Nanobody variants against a DUF2250 domain-containing protein

Target, a DUF2250 domain-containing protein: MLWCSWSPSTGRGAAVARLGREELEALRRLRSLISELTPEEHKVFSYIWDNISVGELLFEKDMVHIHGIRKPYLVAMRLRERGLIERGEGCYNLARWLRRLRMKVGRFEELLRVLERPLATL

Starting nanobody (both chains numbered sequentially): EVQLVESGGGLVQPGRSLTLSCAASGFVHYLVWMGWYRQAPGKQRELVAAIQGQEKTYADSVKGRFTISRDNAKNSIYLQMNSLRPEDTALYYCARRRSTGSGGSYLVWGQGTQVTVSS

This is the structural model for those sequences.
Amino acid sequence: MLWCSWSPSTGRGAAVARLGREELEALRRLRSLISELTPEEHKVFSYIWDNISVGELLFEKDMVHIHGIRKPYLVAMRLRERGLIERGEGCYNLARWLRRLRMKVGRFEELLRVLERPLATL
Amino acid sequence: EVQLVESGGGLVQPGRSLTLSCAASGFVHYLVWMGWYRQAPGKQRELVAAIQGQEKTYADSVKGRFTISRDNAKNSIYLQMNSLRPEDTALYYCARRRSTGSGGSYLVWGQGTQVTVSS
């Protein structure tokens, strides 16, 4: 996709009982990746998770102005290297392998509630 | 690199309580697996308790007597040890799991704190 035209959908809430084996493996991988994030990386990733796609100009404004992150593009590039986001034409996107999971789990707060529990009980 | 420092060990009488602390030198995400191990002289190091997010696990030998907890603001975990027995005498280690980019993992260890339970 060369365009950043994905619109965020409303979350469906945490429906963890409906996750298949592929989603559970993705959750284990995601928990491992999130556990290695710095506080700034955590804030930026939560923002992109919630928005799924965000324009670079709005991202920079929000990260600096609202969250006090001095060099948000550097944080975004580290998240890209970790495989958590992708860069489109003038935008940042949630990584493709996470999008189905995002649709099933919902907003970042709900993701964290899922990840805090034993994944074997899902 | 984040370092782990244990404290709170000492000499106590059987039946008494002791709280061990493990402070990380920097930020540790609360979804990181952390745990307490112990090693008595001449024995293998064994897992005592672990915490990851809200999940806690315990060795059978300490269930009901020991409680692990985490204080995220202090980057610390704790081990509350009640009803101590002489067989709890050991060097207690704090550990955290680190994940590699290739899907493997390894433990980072503290230096240990001695707990001695005797009359």
């Amino acid at each position: 996709m060369l365009w950043c035209s994905w619109s965020p959908s409303t979350g469906r809430g945490a429906a963890v009982a409906r996750l298949g084996r592929e989603e559970l493996e993705a959750l284990r991988r995601l928990r491992s990746l999130i556990s290695e994030l710095t506080p700034e990386e955590h804030k930026v990733f939560s923002y992109i998770w919630d928005n799924i796609s965000v324009g670079e100009l709005l991202f920079e404004k929000d990260m600096v102005h609202i969250h006090g992150i001095r060099k948000p593009y550097l944080v975004a590039m580290r998240l890209r290297e970790r495989g958590l986001i992708e860069r489109g034409e003038g935008c940042y996107n949630l990584a493709r392998w996470l999008r189905r999971l995002r649709m099933k789990v919902g907003r970042f707060e709900e993701l964290l509630r899922v990840l805090e529990r034993p994944l074997a009980t899902l | 690199e984040v370092q782990l420092v244990e404290s709170g060990g000492g000499l106590v009488q059987p039946g008494r309580s002791l709280t061990l602390s493990c402070a990380a030198s920097g930020f540790v995400h609360y979804l990181v697996w952390m745990g307490w191990y112990r090693q008595a002289p001449g024995k293998q190091r064994e897992l005592v308790a672990a915490i990851q997010g809200q999940e806690k696990t315990y060795a059978d030998s300490v269930k009901g007597r020991f409680t692990i907890s985490r204080d995220n603001a202090k980057n610390s975990i704790y081990l509350q040890m009640n009803s101590l027995r002489p067989e709890d005498t050991a060097l207690y280690y704090c550990a955290r799991r680190r994940s590699t980019g290739s899907g493997g993992s390894y433990l980072v260890w503290g230096q240990g704190t001695q707990v001695t339970v005797s009359s």

All structures and binding outcomes here were predicted by computer, not measured.

1. In the S99V variant, the predicted interaction with the target was preserved. Ser99, in the binder's CDR3, had hydrogen bonded to target Ser32 and rested against target Glu36. Valine lacks the hydroxyl and packed against Ser32 instead, while the backbone hydrogen bond to Glu36 remained. The hydroxyl therefore seemed dispensable, but the edit was not kept.

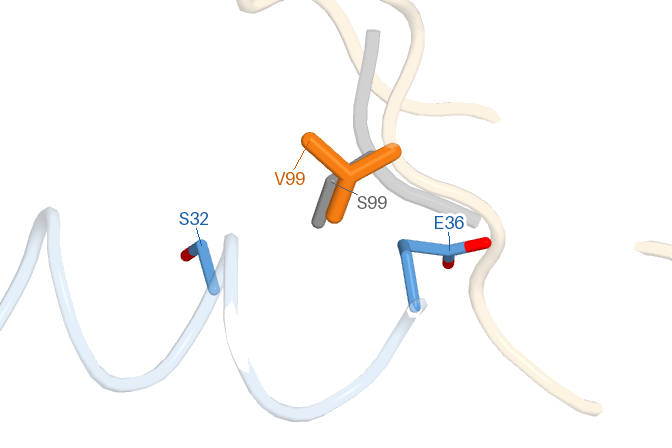
S99V beside target Ser32 and Glu36, with the old side chain in gray, the new one in orange and target residues in blue. Here and below, any dashes link polar atoms that lie close in one sampled model; a bond that most other predictions lack is treated as absent in the text.

2. With R96K in place, predicted binding was weaker than for the best design so far, still the starting nanobody. Arg96 in CDR3 had formed a salt bridge with target Glu36, and the variant could not be placed reliably on the target. Lysine keeps the charge, so arginine's reach or its broad guanidinium group probably mattered.

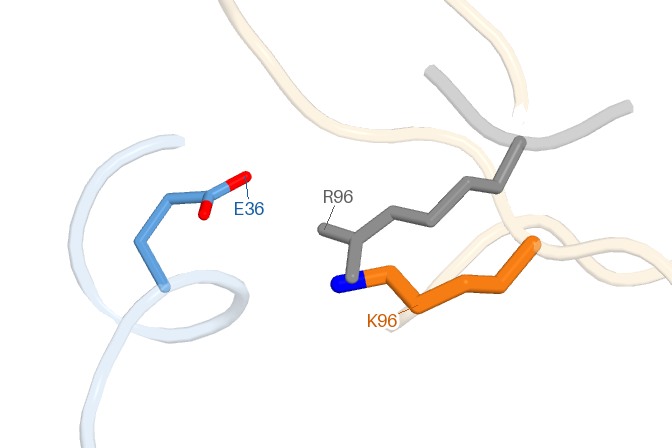
R96K beside target Glu36.

3. The H29Q variant lost predicted affinity. His29 in CDR1 had lain against target Ile34 and Ser35 and hydrogen bonded to target His42. The variant's binding geometry was uncertain. Glutamine can also form hydrogen bonds, but may have been a poor substitute for the ring's shape.

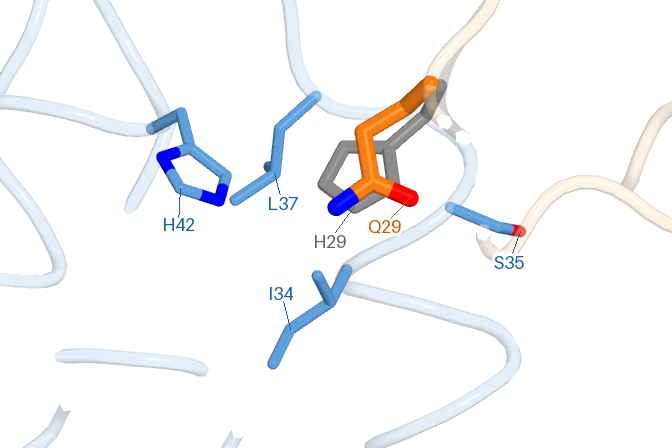
H29Q with target Ile34, Ser35, Leu37 and His42.

4. In the R98Y variant, the modelled interaction was greatly weakened. Arg98 in CDR3 had supplied a second salt bridge to target Glu36, which a neutral tyrosine cannot make. No dependable complex emerged, but the result suggested that this carboxylate was best served by both arginines.

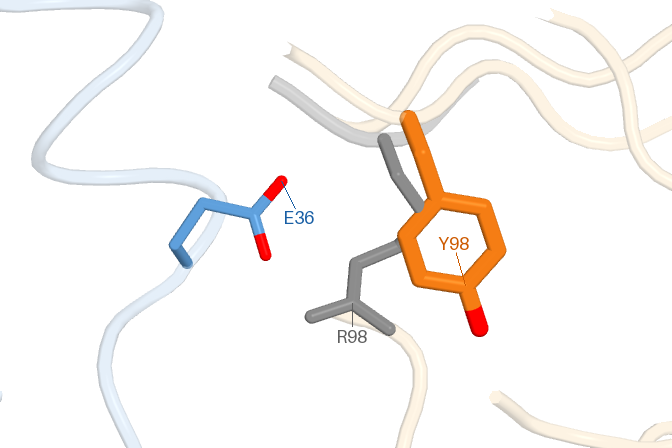
R98Y beside target Glu36.

5. With F27T in place, computed binding was weaker than for the best design so far. Phe27 in CDR1 had packed against target Pro39, a common pairing of aromatic and proline rings. The new contacts could not be established, though threonine was plausibly too small to cover that surface.

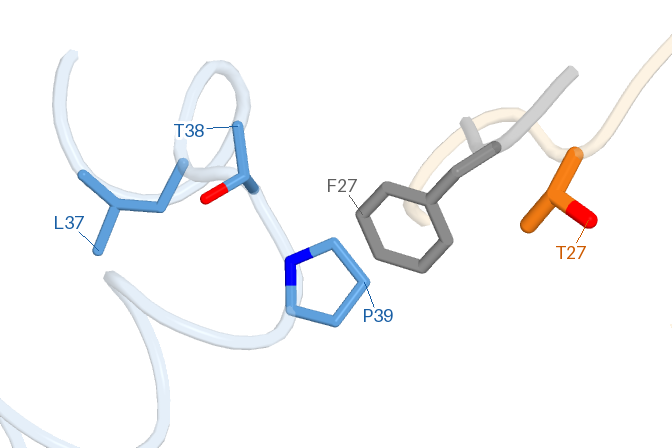
F27T with target Leu37, Thr38 and Pro39.

6. The V32Y variant lost much of its predicted affinity. Val32 in CDR1 had sat against Ser35 on a target helix. The variant had no well-defined bound position, and a likely reason was a lack of room for a large ring so near the helix.

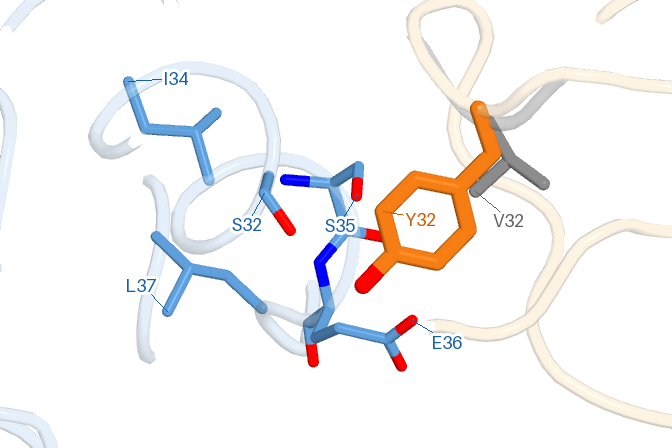
V32Y, laid onto the earlier design's pose, with target Ser32, Ile34, Ser35, Glu36 and Leu37.

7. In the F27W variant, the predicted interaction was preserved. Tryptophan retained the phenylalanine's contact with target Pro39 and also reached target Leu37 and Thr38. Taken with F27T, this suggested that an aromatic ring was useful here but that enlarging it added little. The binder kept Phe27.

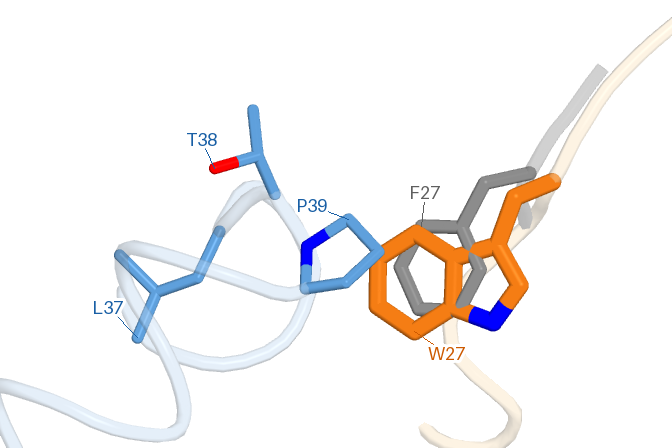
F27W with target Leu37, Thr38 and Pro39.

8. With L31I/R97H in place, predicted binding was far weaker than for the best design so far. Leu31 in CDR1 had packed against target Leu115 and Glu116, whereas Arg97 in CDR3 had only grazed target Glu36. The variant gave no trustworthy arrangement. Isoleucine's branching may have spoiled the packing, or histidine may have altered CDR3, but the two effects could not be separated.

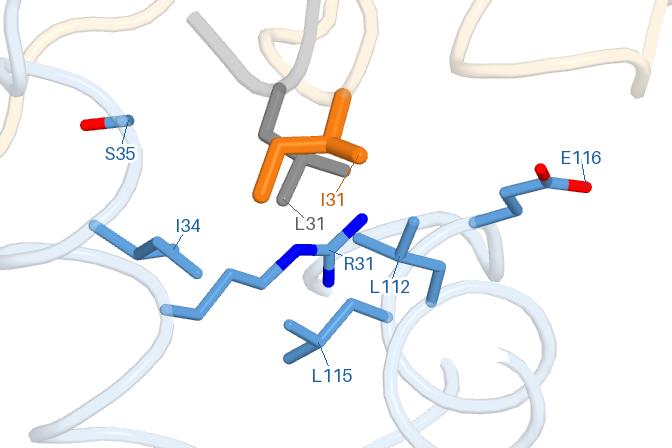
L31I with target Arg31, Ile34, Ser35, Leu112, Leu115 and Glu116.

9. The Y30K/G101L variant gained predicted affinity and became the best design so far. In CDR1, Lys30 replaced the tyrosine's hydrogen bond to target Glu116 with a salt bridge and still packed against that residue. In CDR3, Leu101 reached target Arg82, where glycine had made no lasting contact. Elsewhere, binder Leu31 met target Ile34, and target Arg31 gained packing from binder Gln52 and a salt bridge from binder Glu55. Binder Gln54 lost its side-chain hydrogen bond to Glu116. Either the charge pairing or the added nonpolar surface could have helped, since neither edit was tried alone.

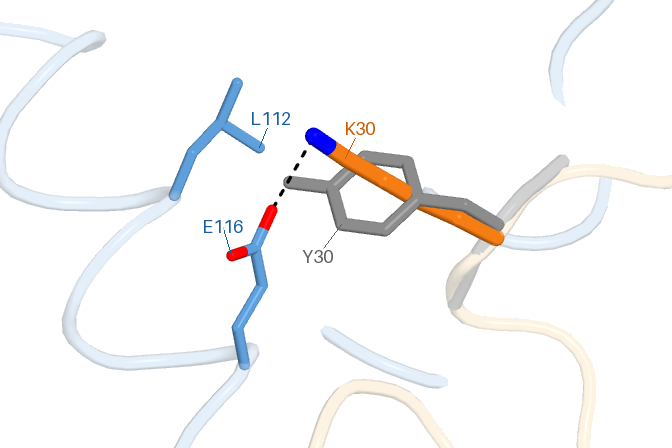
Y30K with target Leu112 and Glu116.

10. In the S99P variant, the computed interaction was greatly weakened, and the binder's placement became uncertain. Proline lacks both the hydroxyl that had bonded to target Ser32 and a backbone NH. Because valine had been tolerated earlier, the likelier cause was disruption of the backbone hydrogen bond to target Glu36, or a change in the shape of CDR3.

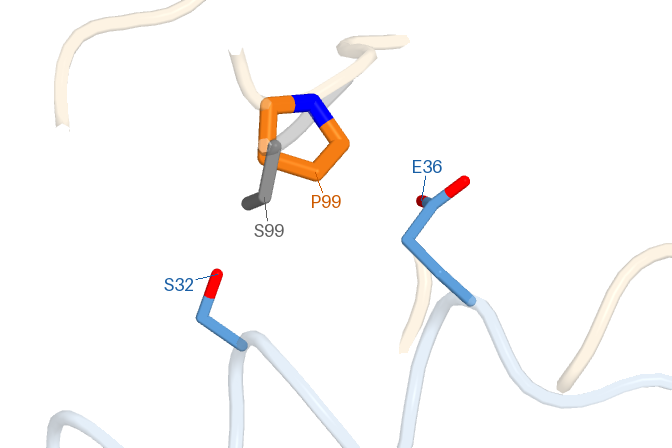
S99P with target Ser32 and Glu36.

11. With Q54L in place, predicted binding was stronger than for the best design so far, and the edit was carried forward. Like the glutamine, Leu54 in CDR2 packed against target Glu116 and shared a backbone-to-backbone hydrogen bond with it. Binder Lys30 stopped packing against Glu116, and binder Glu55 lost its salt bridge to target Arg31. A polar side chain appeared unnecessary at position 54, but the contacts did not explain the gain.

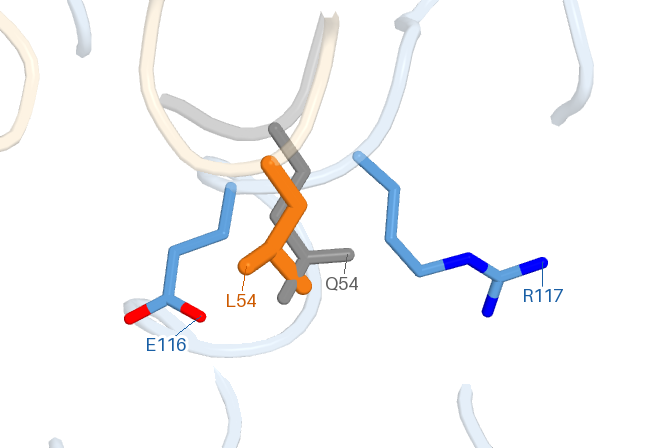
Q54L with target Glu116 and Arg117.

12. The G53W/S99K variant suffered a large loss of predicted affinity. Gly53 in CDR2 had been in marginal contact with target Glu116, while binder Ser99 had held target Glu36 through packing and its backbone hydrogen bond. No reliable bound structure was obtained. Tryptophan may have crowded CDR2, or the long lysine may have fitted poorly in CDR3, and neither edit could be singled out.

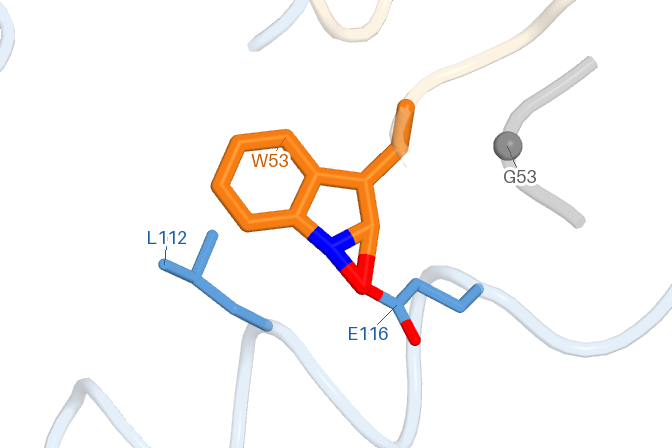
G53W with target Leu112 and Glu116.

13. In the R97P/R98Y variant, the modelled interaction was severely weakened, leaving the new contacts unclear. Binder Arg97 had hardly engaged target Glu36, but Arg98 had both packed against it and formed a salt bridge. R98Y alone had already been very costly in the starting nanobody, so it may have accounted for the loss without any contribution from proline.

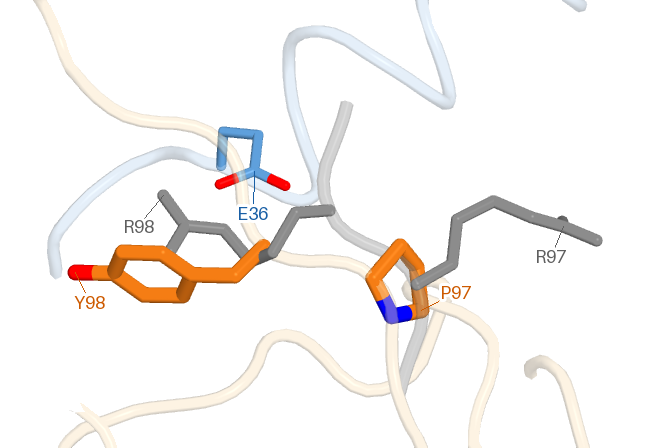
R97P/R98Y, laid onto the earlier design's pose, beside target Glu36.

14. With V32A in place, predicted binding was stronger than for the best design so far, and the edit was kept. Alanine only brushed target Ser35, against which valine had packed. Binder His29 also lost packing against target His42, and binder Lys30 lost its salt bridge to target Glu116. These losses did not account for the improvement. One inference, consistent with V32Y, was that a smaller side chain sat more easily beside the helix.

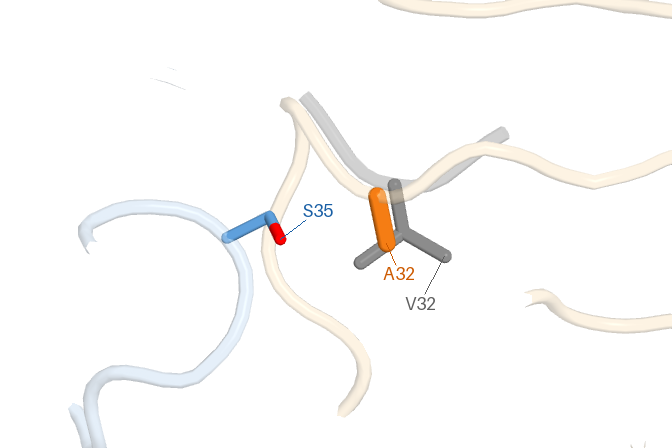
V32A beside target Ser35.

15. The H29L/A32K variant lost a great deal of predicted affinity. Binder Leu29 made no stable contact, giving up histidine's packing against target Ile34 and Ser35 and its hydrogen bond to target His42. Binder Lys32 reached further than alanine, bonding to the Ser35 backbone and forming a salt bridge with target Glu36. Binder Val28 now met target Pro39 and His42, and binder Lys30 met target Leu112. However, binder Phe27 left target Thr38 and Pro39, and binder Glu55 left target Pro118. CDR1 seemed to have shifted, and the new contacts apparently did not compensate. Either edit could have been responsible.

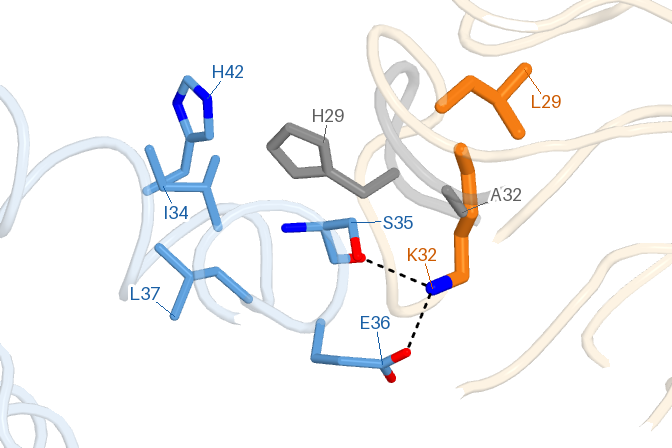
H29L/A32K with target Ile34, Ser35, Glu36, Leu37 and His42.

The best design overall was design 14, carrying Y30K/V32A/Q54L/G101L. It was predicted to bind far better than the starting nanobody, and its interface was modelled with confidence.

Final sequence: EVQLVESGGGLVQPGRSLTLSCAASGFVHKLAWMGWYRQAPGKQRELVAAIQGLEKTYADSVKGRFTISRDNAKNSIYLQMNSLRPEDTALYYCARRRSTLSGGSYLVWGQGTQVTVSS

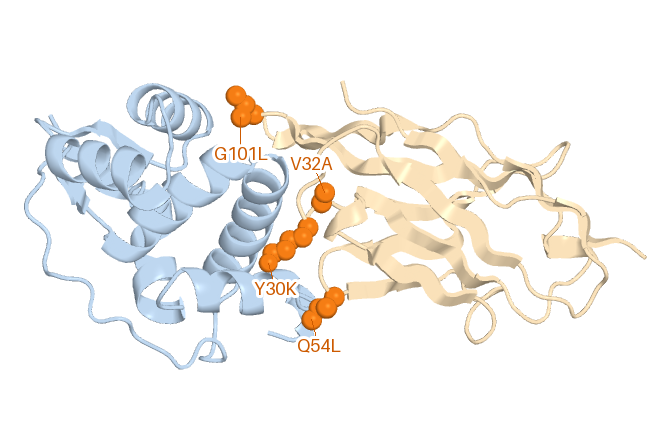
The whole final complex, with the target in pale blue, the binder in pale orange and the side chains of Y30K/V32A/Q54L/G101L as orange spheres.

The predictions favored a binder that surrounded target Glu36, with salt bridges from Arg96 and Arg98 and a backbone hydrogen bond from position 99, where serine or valine served. In CDR1 they favored an aromatic residue at 27 against target Pro39, histidine at 29 against target Ile34, Ser35 and His42, and a small side chain at 32. Binder Leu31 lay against both the Ser35 and Glu116 regions of the target, although its contribution was never isolated.

Leucine was preferred to glutamine at binder position 54, whose backbone paired with target Glu116. Binder Lys30 and Leu101 were favored as a pair, with only Leu101 keeping a steady contact, to target Arg82, in the final complex. The predictions argued against replacing either bridging arginine, even with lysine at 96, and against threonine at 27, glutamine at 29, bulk at 32 and proline at 99. L31I/R97H, G53W/S99K and H29L/A32K were also strongly disfavored as combinations.